# Substitutions in a minibinder against a bacterial cupin type-2 domain-containing protein

The target, a bacterial cupin type-2 domain-containing protein: MTHAEDTRDPARPGPTLYPRTPLRPTPDVMARWITHPAPEGWTEPVLMEWALTGEYWLDEHAHTEYAYVLEGCLHVEVDGVTVVAQAGDTVCVPAGSVGRYYAPEHARMLGVYGPNTDGRPVRLLGFGKLEEEGSR

The starting minibinder: MVDLEEYTDEEFIRALREFNREKGLFFDAEAVLEQMRRRDDAEGRLKFFRRFAGRFGGAEQLFRALEEVKR

Backbone model:
Amino acid sequence: MTHAEDTRDPARPGPTLYPRTPLRPTPDVMARWITHPAPEGWTEPVLMEWALTGEYWLDEHAHTEYAYVLEGCLHVEVDGVTVVAQAGDTVCVPAGSVGRYYAPEHARMLGVYGPNTDGRPVRLLGFGKLEEEGSR
Amino acid sequence: MVDLEEYTDEEFIRALREFNREKGLFFDAEAVLEQMRRRDDAEGRLKFFRRFAGRFGGAEQLFRALEEVKR
């Protein structure tokens, strides 16, 4: 509540709209940032829309990841334990985990990441088509 | 056309760091390079870079960064 005699409001940013954009239809585009991580580190949530279609992604990152499944079916494996998430489910991958994310058919997710206060980079450990992973 | 076989690790890392900065990405460039190097042949390595950069809509930007480090 402001002072009864002071009608000034402090400047405060209003709500921000982040409009929907398509994941691009060009080949191999499967992610778009909604908000962006700061390279020096971040504490506000970072949001990304991403998708996998017969693919896997394997990485290690310092931030916690929540993946809300918008459509399809996402499998997430950490330390030999796999959870399977359908549209409407959310998966949490704790900070520092080596996570393997895969979708035998298709999954599209909203990713919510952070914090990562030290700005530690993501260590990419693999990605590709599932039919090509682990072939001998 | 870019010939990835003519690049040193240092040149790749510089190009990947520039690409990260341009696209707002946060990948460890040495880790990305290691994944590229695990491909069996030149075709596989080129496909890796195209697919990695393409995931973020940035294939042209990555290959431009590669060309710039050679100049």

All structures and outcomes here were computed, with each effect judged by a predicted interface score and none confirmed by experiment.

## 1. L25Q+F26N

The double substitution L25Q+F26N, in a binder loop, was predicted to be helpful. Leu25 had rested against target Trp33, and Gln25 kept that contact while adding a hydrogen bond to it. Asn26 gave up the phenylalanine's packing against target Pro39 and Trp42, instead meeting Pro121 and hydrogen bonding to the Gly119 backbone. Its main-chain bond to target Val122 remained.

Amides may suit this surface because they can both pack and hydrogen bond, though neither substitution was tested alone. This mutant became the reference, the design that later mutants were built on and compared with.

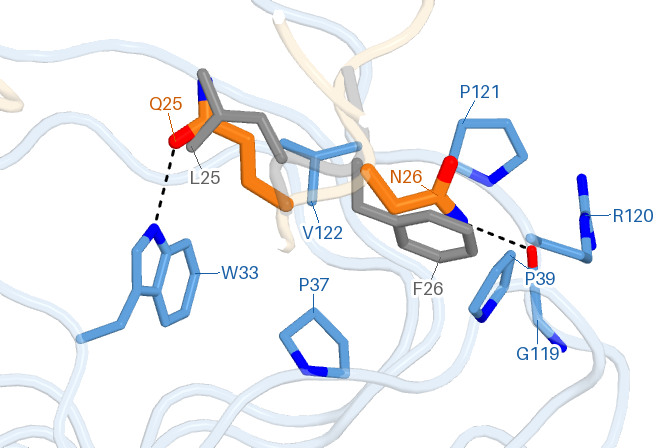
L25Q+F26N near target Trp33, Pro39, Gly119 and Pro121, with old side chains in gray, new ones in orange and target residues in blue. The close-ups each come from a single predicted structure, whose polar contacts are dashed; the description keeps to bonds found in a majority of the models.

## 2. A31K+G57A

A31K+G57A was far inferior by the score. Binder Ala31, in helix 2, had sat against target Arg123, while the binder's loop residue Gly57 only grazed target Val29. The mutant could not be placed reliably on the target. A long, positive lysine beside an arginine is a plausible problem, but the loss of a flexible glycine could also have mattered.

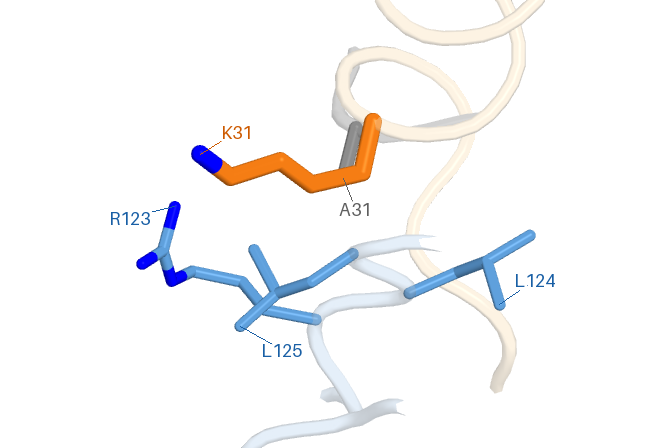
A31K, overlaid on the reference pose, beside target Arg123, Leu124 and Leu125.

## 3. Q35E

Q35E was predicted to be very harmful. In binder helix 2, Gln35 had lain against target Leu124 and Leu125 and hydrogen bonded to the Leu125 backbone. With glutamate, no dependable binding mode emerged. Glutamate has nearly the same shape but cannot donate a hydrogen bond, and its charge probably fitted poorly beside leucines and backbone carbonyls.

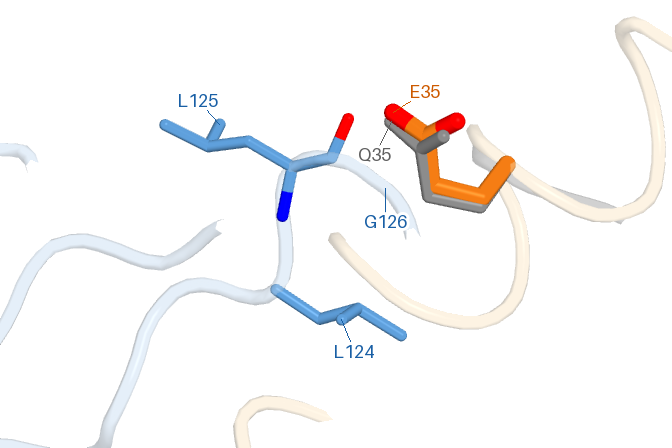
Q35E, overlaid on the reference pose, with target Leu124, Leu125 and Gly126.

## 4. V32I

The conservative substitution V32I was predicted to be harmless but brought no gain. Valine and isoleucine at this helix 2 position both touched target Leu124, so there was apparently room for a slightly larger hydrophobic group. The reference kept valine.

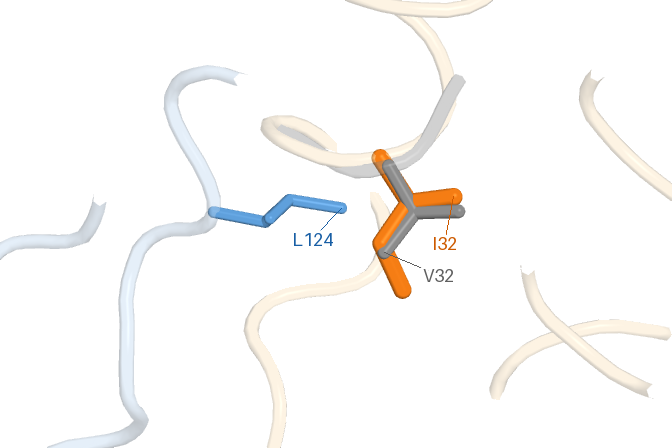
V32I next to target Leu124.

## 5. A31S

A31S was superior to the reference by the score. Serine preserved the alanine's contact with target Arg123, reached Leu124 as well and hydrogen bonded to its backbone. The likely benefit was a hydroxyl that could engage the target strand with very little added bulk. This mutant became the reference, now carrying L25Q+F26N+A31S.

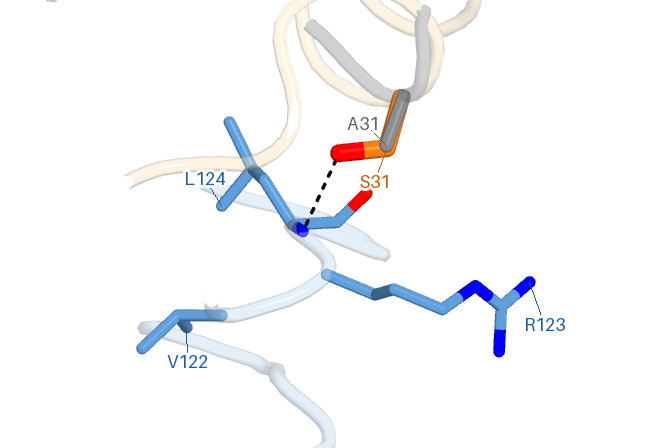
A31S alongside target Val122, Arg123 and Leu124.

## 6. K47D

The charge reversal K47D left the score about level and was not kept. Lys47, in binder helix 3, had only brushed target Glu132, and aspartate made no consistent target contact. Binder Phe48 and Phe52 picked up contacts with target Phe127, without evident benefit. Position 47 seemed too peripheral for its charge to matter.

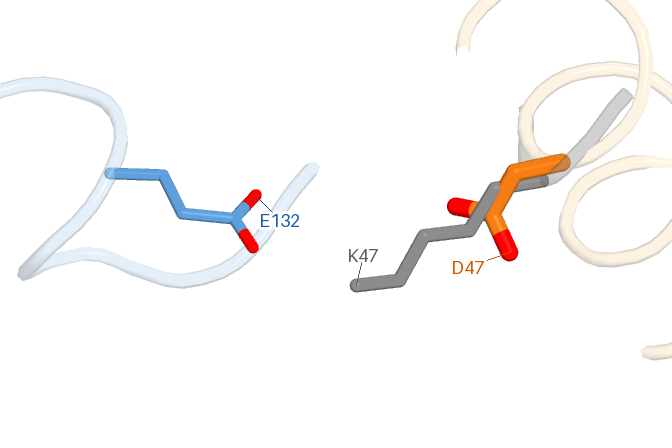
K47D and target Glu132.

## 7. F52L

F52L was predicted to be strongly harmful. Phe52, in binder helix 3, had packed against target Trp57 and Leu124. Leucine still reached Trp57 but exchanged Leu124 for Phe127, and the binder loop lost contacts with target Gly119 and Trp33. The phenyl ring probably spanned the space between target Trp57 and Leu124 in a way that the smaller, branched leucine could not.

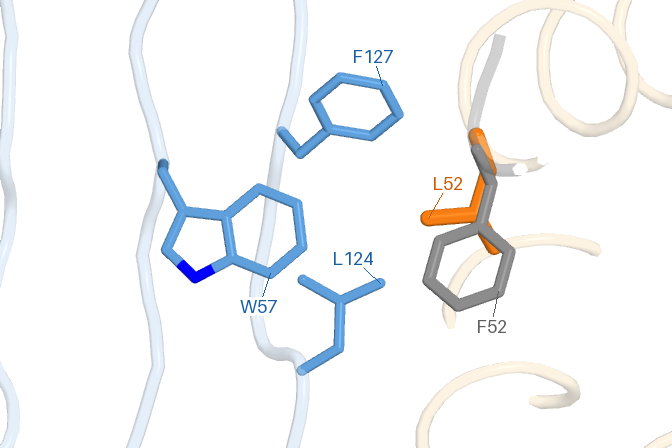
F52L among target Trp57, Leu124 and Phe127.

## 8. N26T

N26T was predicted to be harmless, and the reference stayed unchanged. Threonine kept the main-chain bond to target Val122 but replaced the asparagine's contacts at Gly119 and Pro121 with packing against Pro37. The binder's backbone bonds to target His36 also disappeared, while binder Gly24 gained one to target Trp33. The loop seemed to have an alternative arrangement of similar quality.

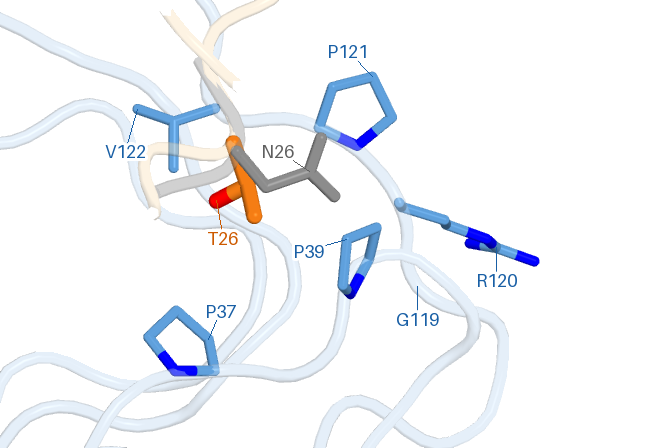
N26T near target Pro37, Gly119, Pro121 and Val122.

## 9. D28T

By the score, D28T was inferior. The binder's loop residue Asp28 had paired its backbone with target Val122 and leaned on Arg123. Threonine did the same and even added a hydrogen bond to the Val122 backbone, so the contacts did not explain the decline. Losing a negative charge near target Arg123 is one possibility.

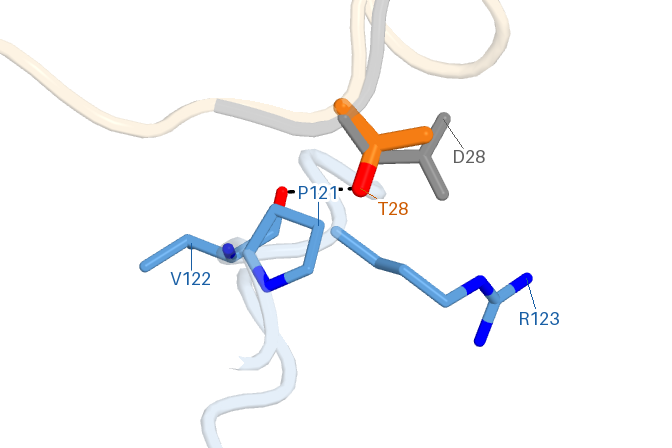
D28T beside target Pro121, Val122 and Arg123.

## 10. Q25F

Q25F was predicted to be harmful. Phenylalanine still lay against target Trp33 but could not form the glutamine's hydrogen bond to it. Binder Phe27 also lost contact with that tryptophan, and the backbone bonds to target His36 vanished. Since N26T had shed the His36 bonds without cost, the missing polar link to Trp33 was the likelier cause.

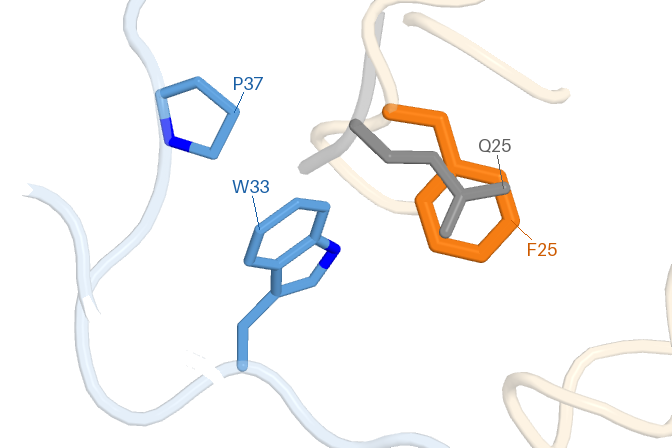
Q25F with target Trp33 and Pro37.

## 11. F27K+Q35H

The pair F27K+Q35H scored as far inferior to the reference. In the binder loop, Phe27 had touched target Trp33, Trp57 and Val122, and lysine retained only Trp57 and Val122. Binder His35 hydrogen bonded to the backbones of target Leu124 and Leu125 but no longer packed against Leu124. A charge in a hydrophobic patch could well have been costly, although the histidine's share could not be separated.

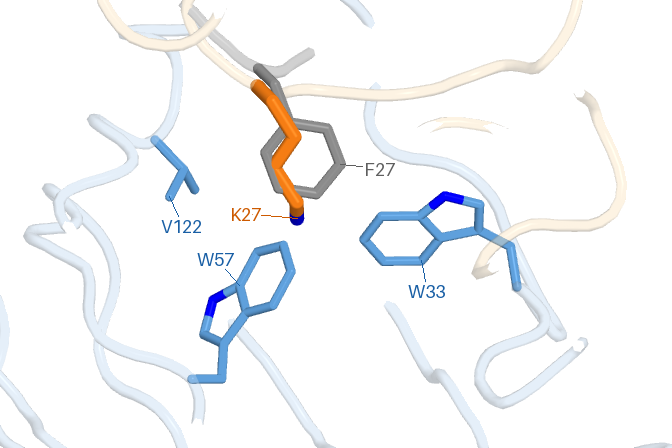
F27K among target Trp33, Trp57 and Val122.

## 12. F27M

F27M was predicted to be harmless and was not carried forward. Like lysine, methionine contacted target Trp57 and Val122 and lost Trp33. That loss alone was therefore tolerable, suggesting that binder position 27 needed hydrophobic bulk more than an aromatic ring.

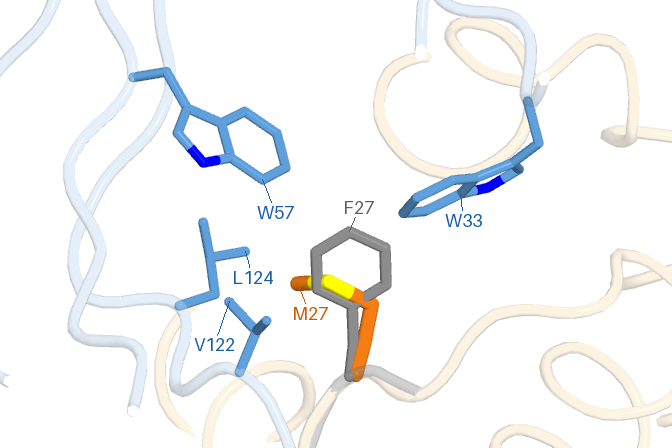
F27M near target Trp33, Trp57, Val122 and Leu124.

## 13. E67V

E67V made no appreciable difference to the score. At this site in binder helix 4, neither glutamate nor valine engaged the target consistently, which fitted the neutral result. Glutamate stayed.

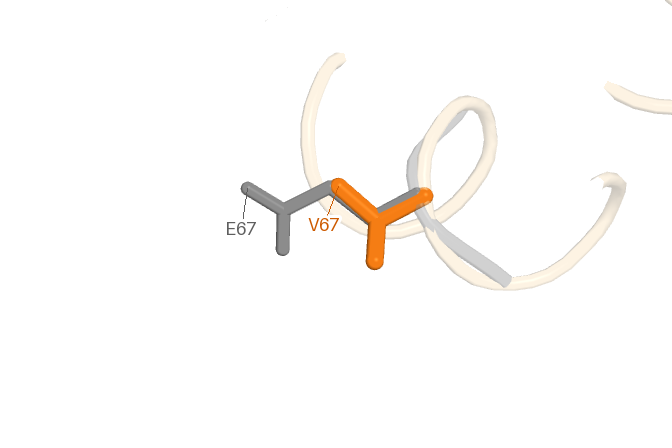
E67V, with no target residue near enough to be drawn.

## 14. S31E

S31E was predicted to be severely harmful. Binder Ser31 had nestled against target Arg123 and Leu124 and bonded to the latter's backbone, whereas the glutamate mutant gave no trustworthy complex. Alanine and serine had both been accommodated, while mutants carrying long side chains of either charge had not. Limited space was thus a reasonable explanation, though lysine was never tested alone.

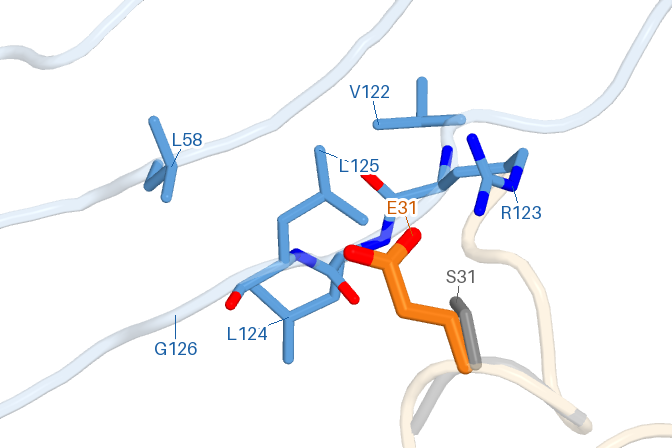
S31E, overlaid on the reference pose, near target Leu58 and Val122 through Gly126.

## 15. Q25K+F52W

Q25K+F52W was markedly inferior by the score. Binder Lys25 stayed against target Trp33 without the glutamine's hydrogen bond, and binder Trp52 kept target Trp57 but traded Leu124 for Phe127. These changes echoed Q25F and F52L, respectively, so either substitution or both could have been responsible.

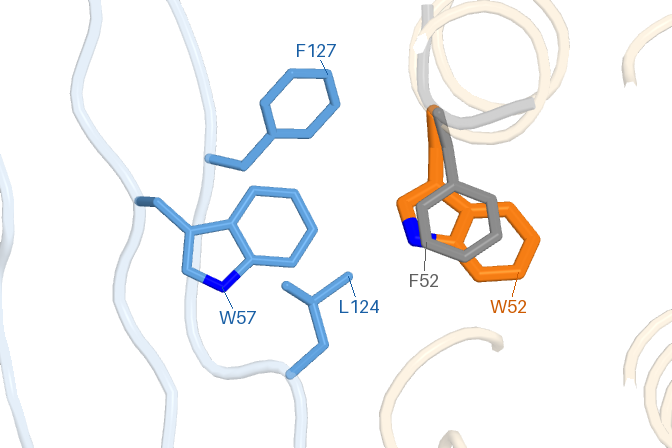
F52W among target Trp57, Leu124 and Phe127.

## 16. D28E

D28E was predicted to be harmless, with no advantage that would change the reference. Glutamate preserved the aspartate's contacts with target Val122 and Arg123, and added packing against Pro121 and a salt bridge to Arg123. The cost of desolvating and ordering a longer side chain may have offset these additions. Together with D28T, this suggested a preference for an acidic residue here.

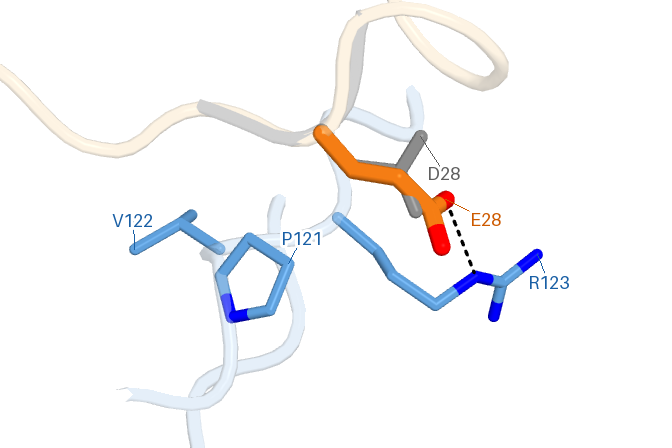
D28E beside target Pro121, Val122 and Arg123.

## 17. K23P+N26A

K23P+N26A was predicted to be highly harmful. Lys23, at the end of binder helix 1, had made a backbone hydrogen bond to target His36, which proline merely touched. Binder Ala26 kept the main-chain bond to target Val122 but lost Gly119 and Pro121, and binder Gln25 lost its hydrogen bond to target Trp33. Proline may have distorted the entry to the loop, or alanine may have been too small to support it.

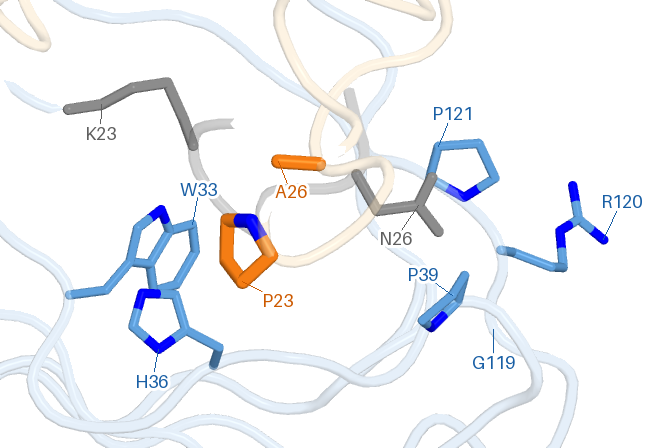
K23P+N26A near target Trp33, His36, Gly119 and Pro121.

## The best design and what the predictions favored

The best design was mutant 5, carrying L25Q+F26N+A31S. It was superior to the start by the score and had a confidently predicted interface.

Its sequence: MVDLEEYTDEEFIRALREFNREKGQNFDAESVLEQMRRRDDAEGRLKFFRRFAGRFGGAEQLFRALEEVKR

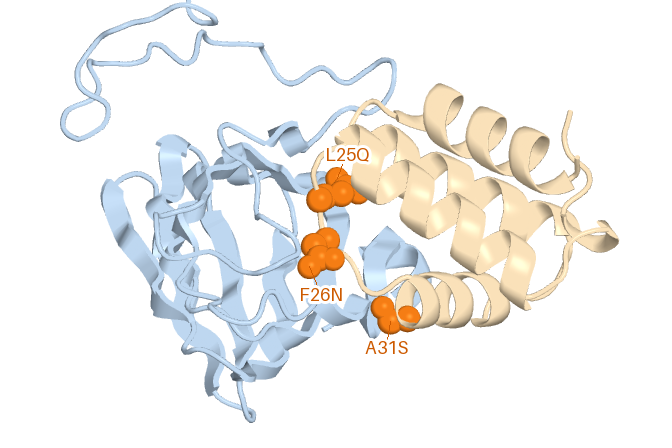
The final complex, with the target in pale blue, the binder in pale orange and side chains that differ from the start as orange spheres.

The predictions favored a binder that hydrogen bonded along the target backbone from Val122 to Leu125. Binder positions 26 and 28 did this through their main chains, with asparagine or threonine suiting 26 and an acidic residue suiting 28. A small serine at 31 and a glutamine at 35 continued the pattern, while binder Gln25 supplied a polar contact to target Trp33.

Hydrophobic packing complemented those bonds. The binder did best with phenylalanine or methionine at 27, valine or isoleucine at 32, and phenylalanine at 52, together covering target Trp57, Val122 and Leu124. Binder Arg51 and Arg55 formed salt bridges to target Glu132 and Glu55, respectively, and binder Phe56 met target Ala31 and Trp33, but these positions were never varied.

On the binder, the predictions argued against glutamate at 31 or 35, leucine at 52, phenylalanine at 25 and threonine at 28. Lysine at 25, 27 or 31, tryptophan at 52 and proline at 23 were also suspect, though seen only in double mutants. Substitutions at the outlying positions 47 and 67 offered no predicted gain.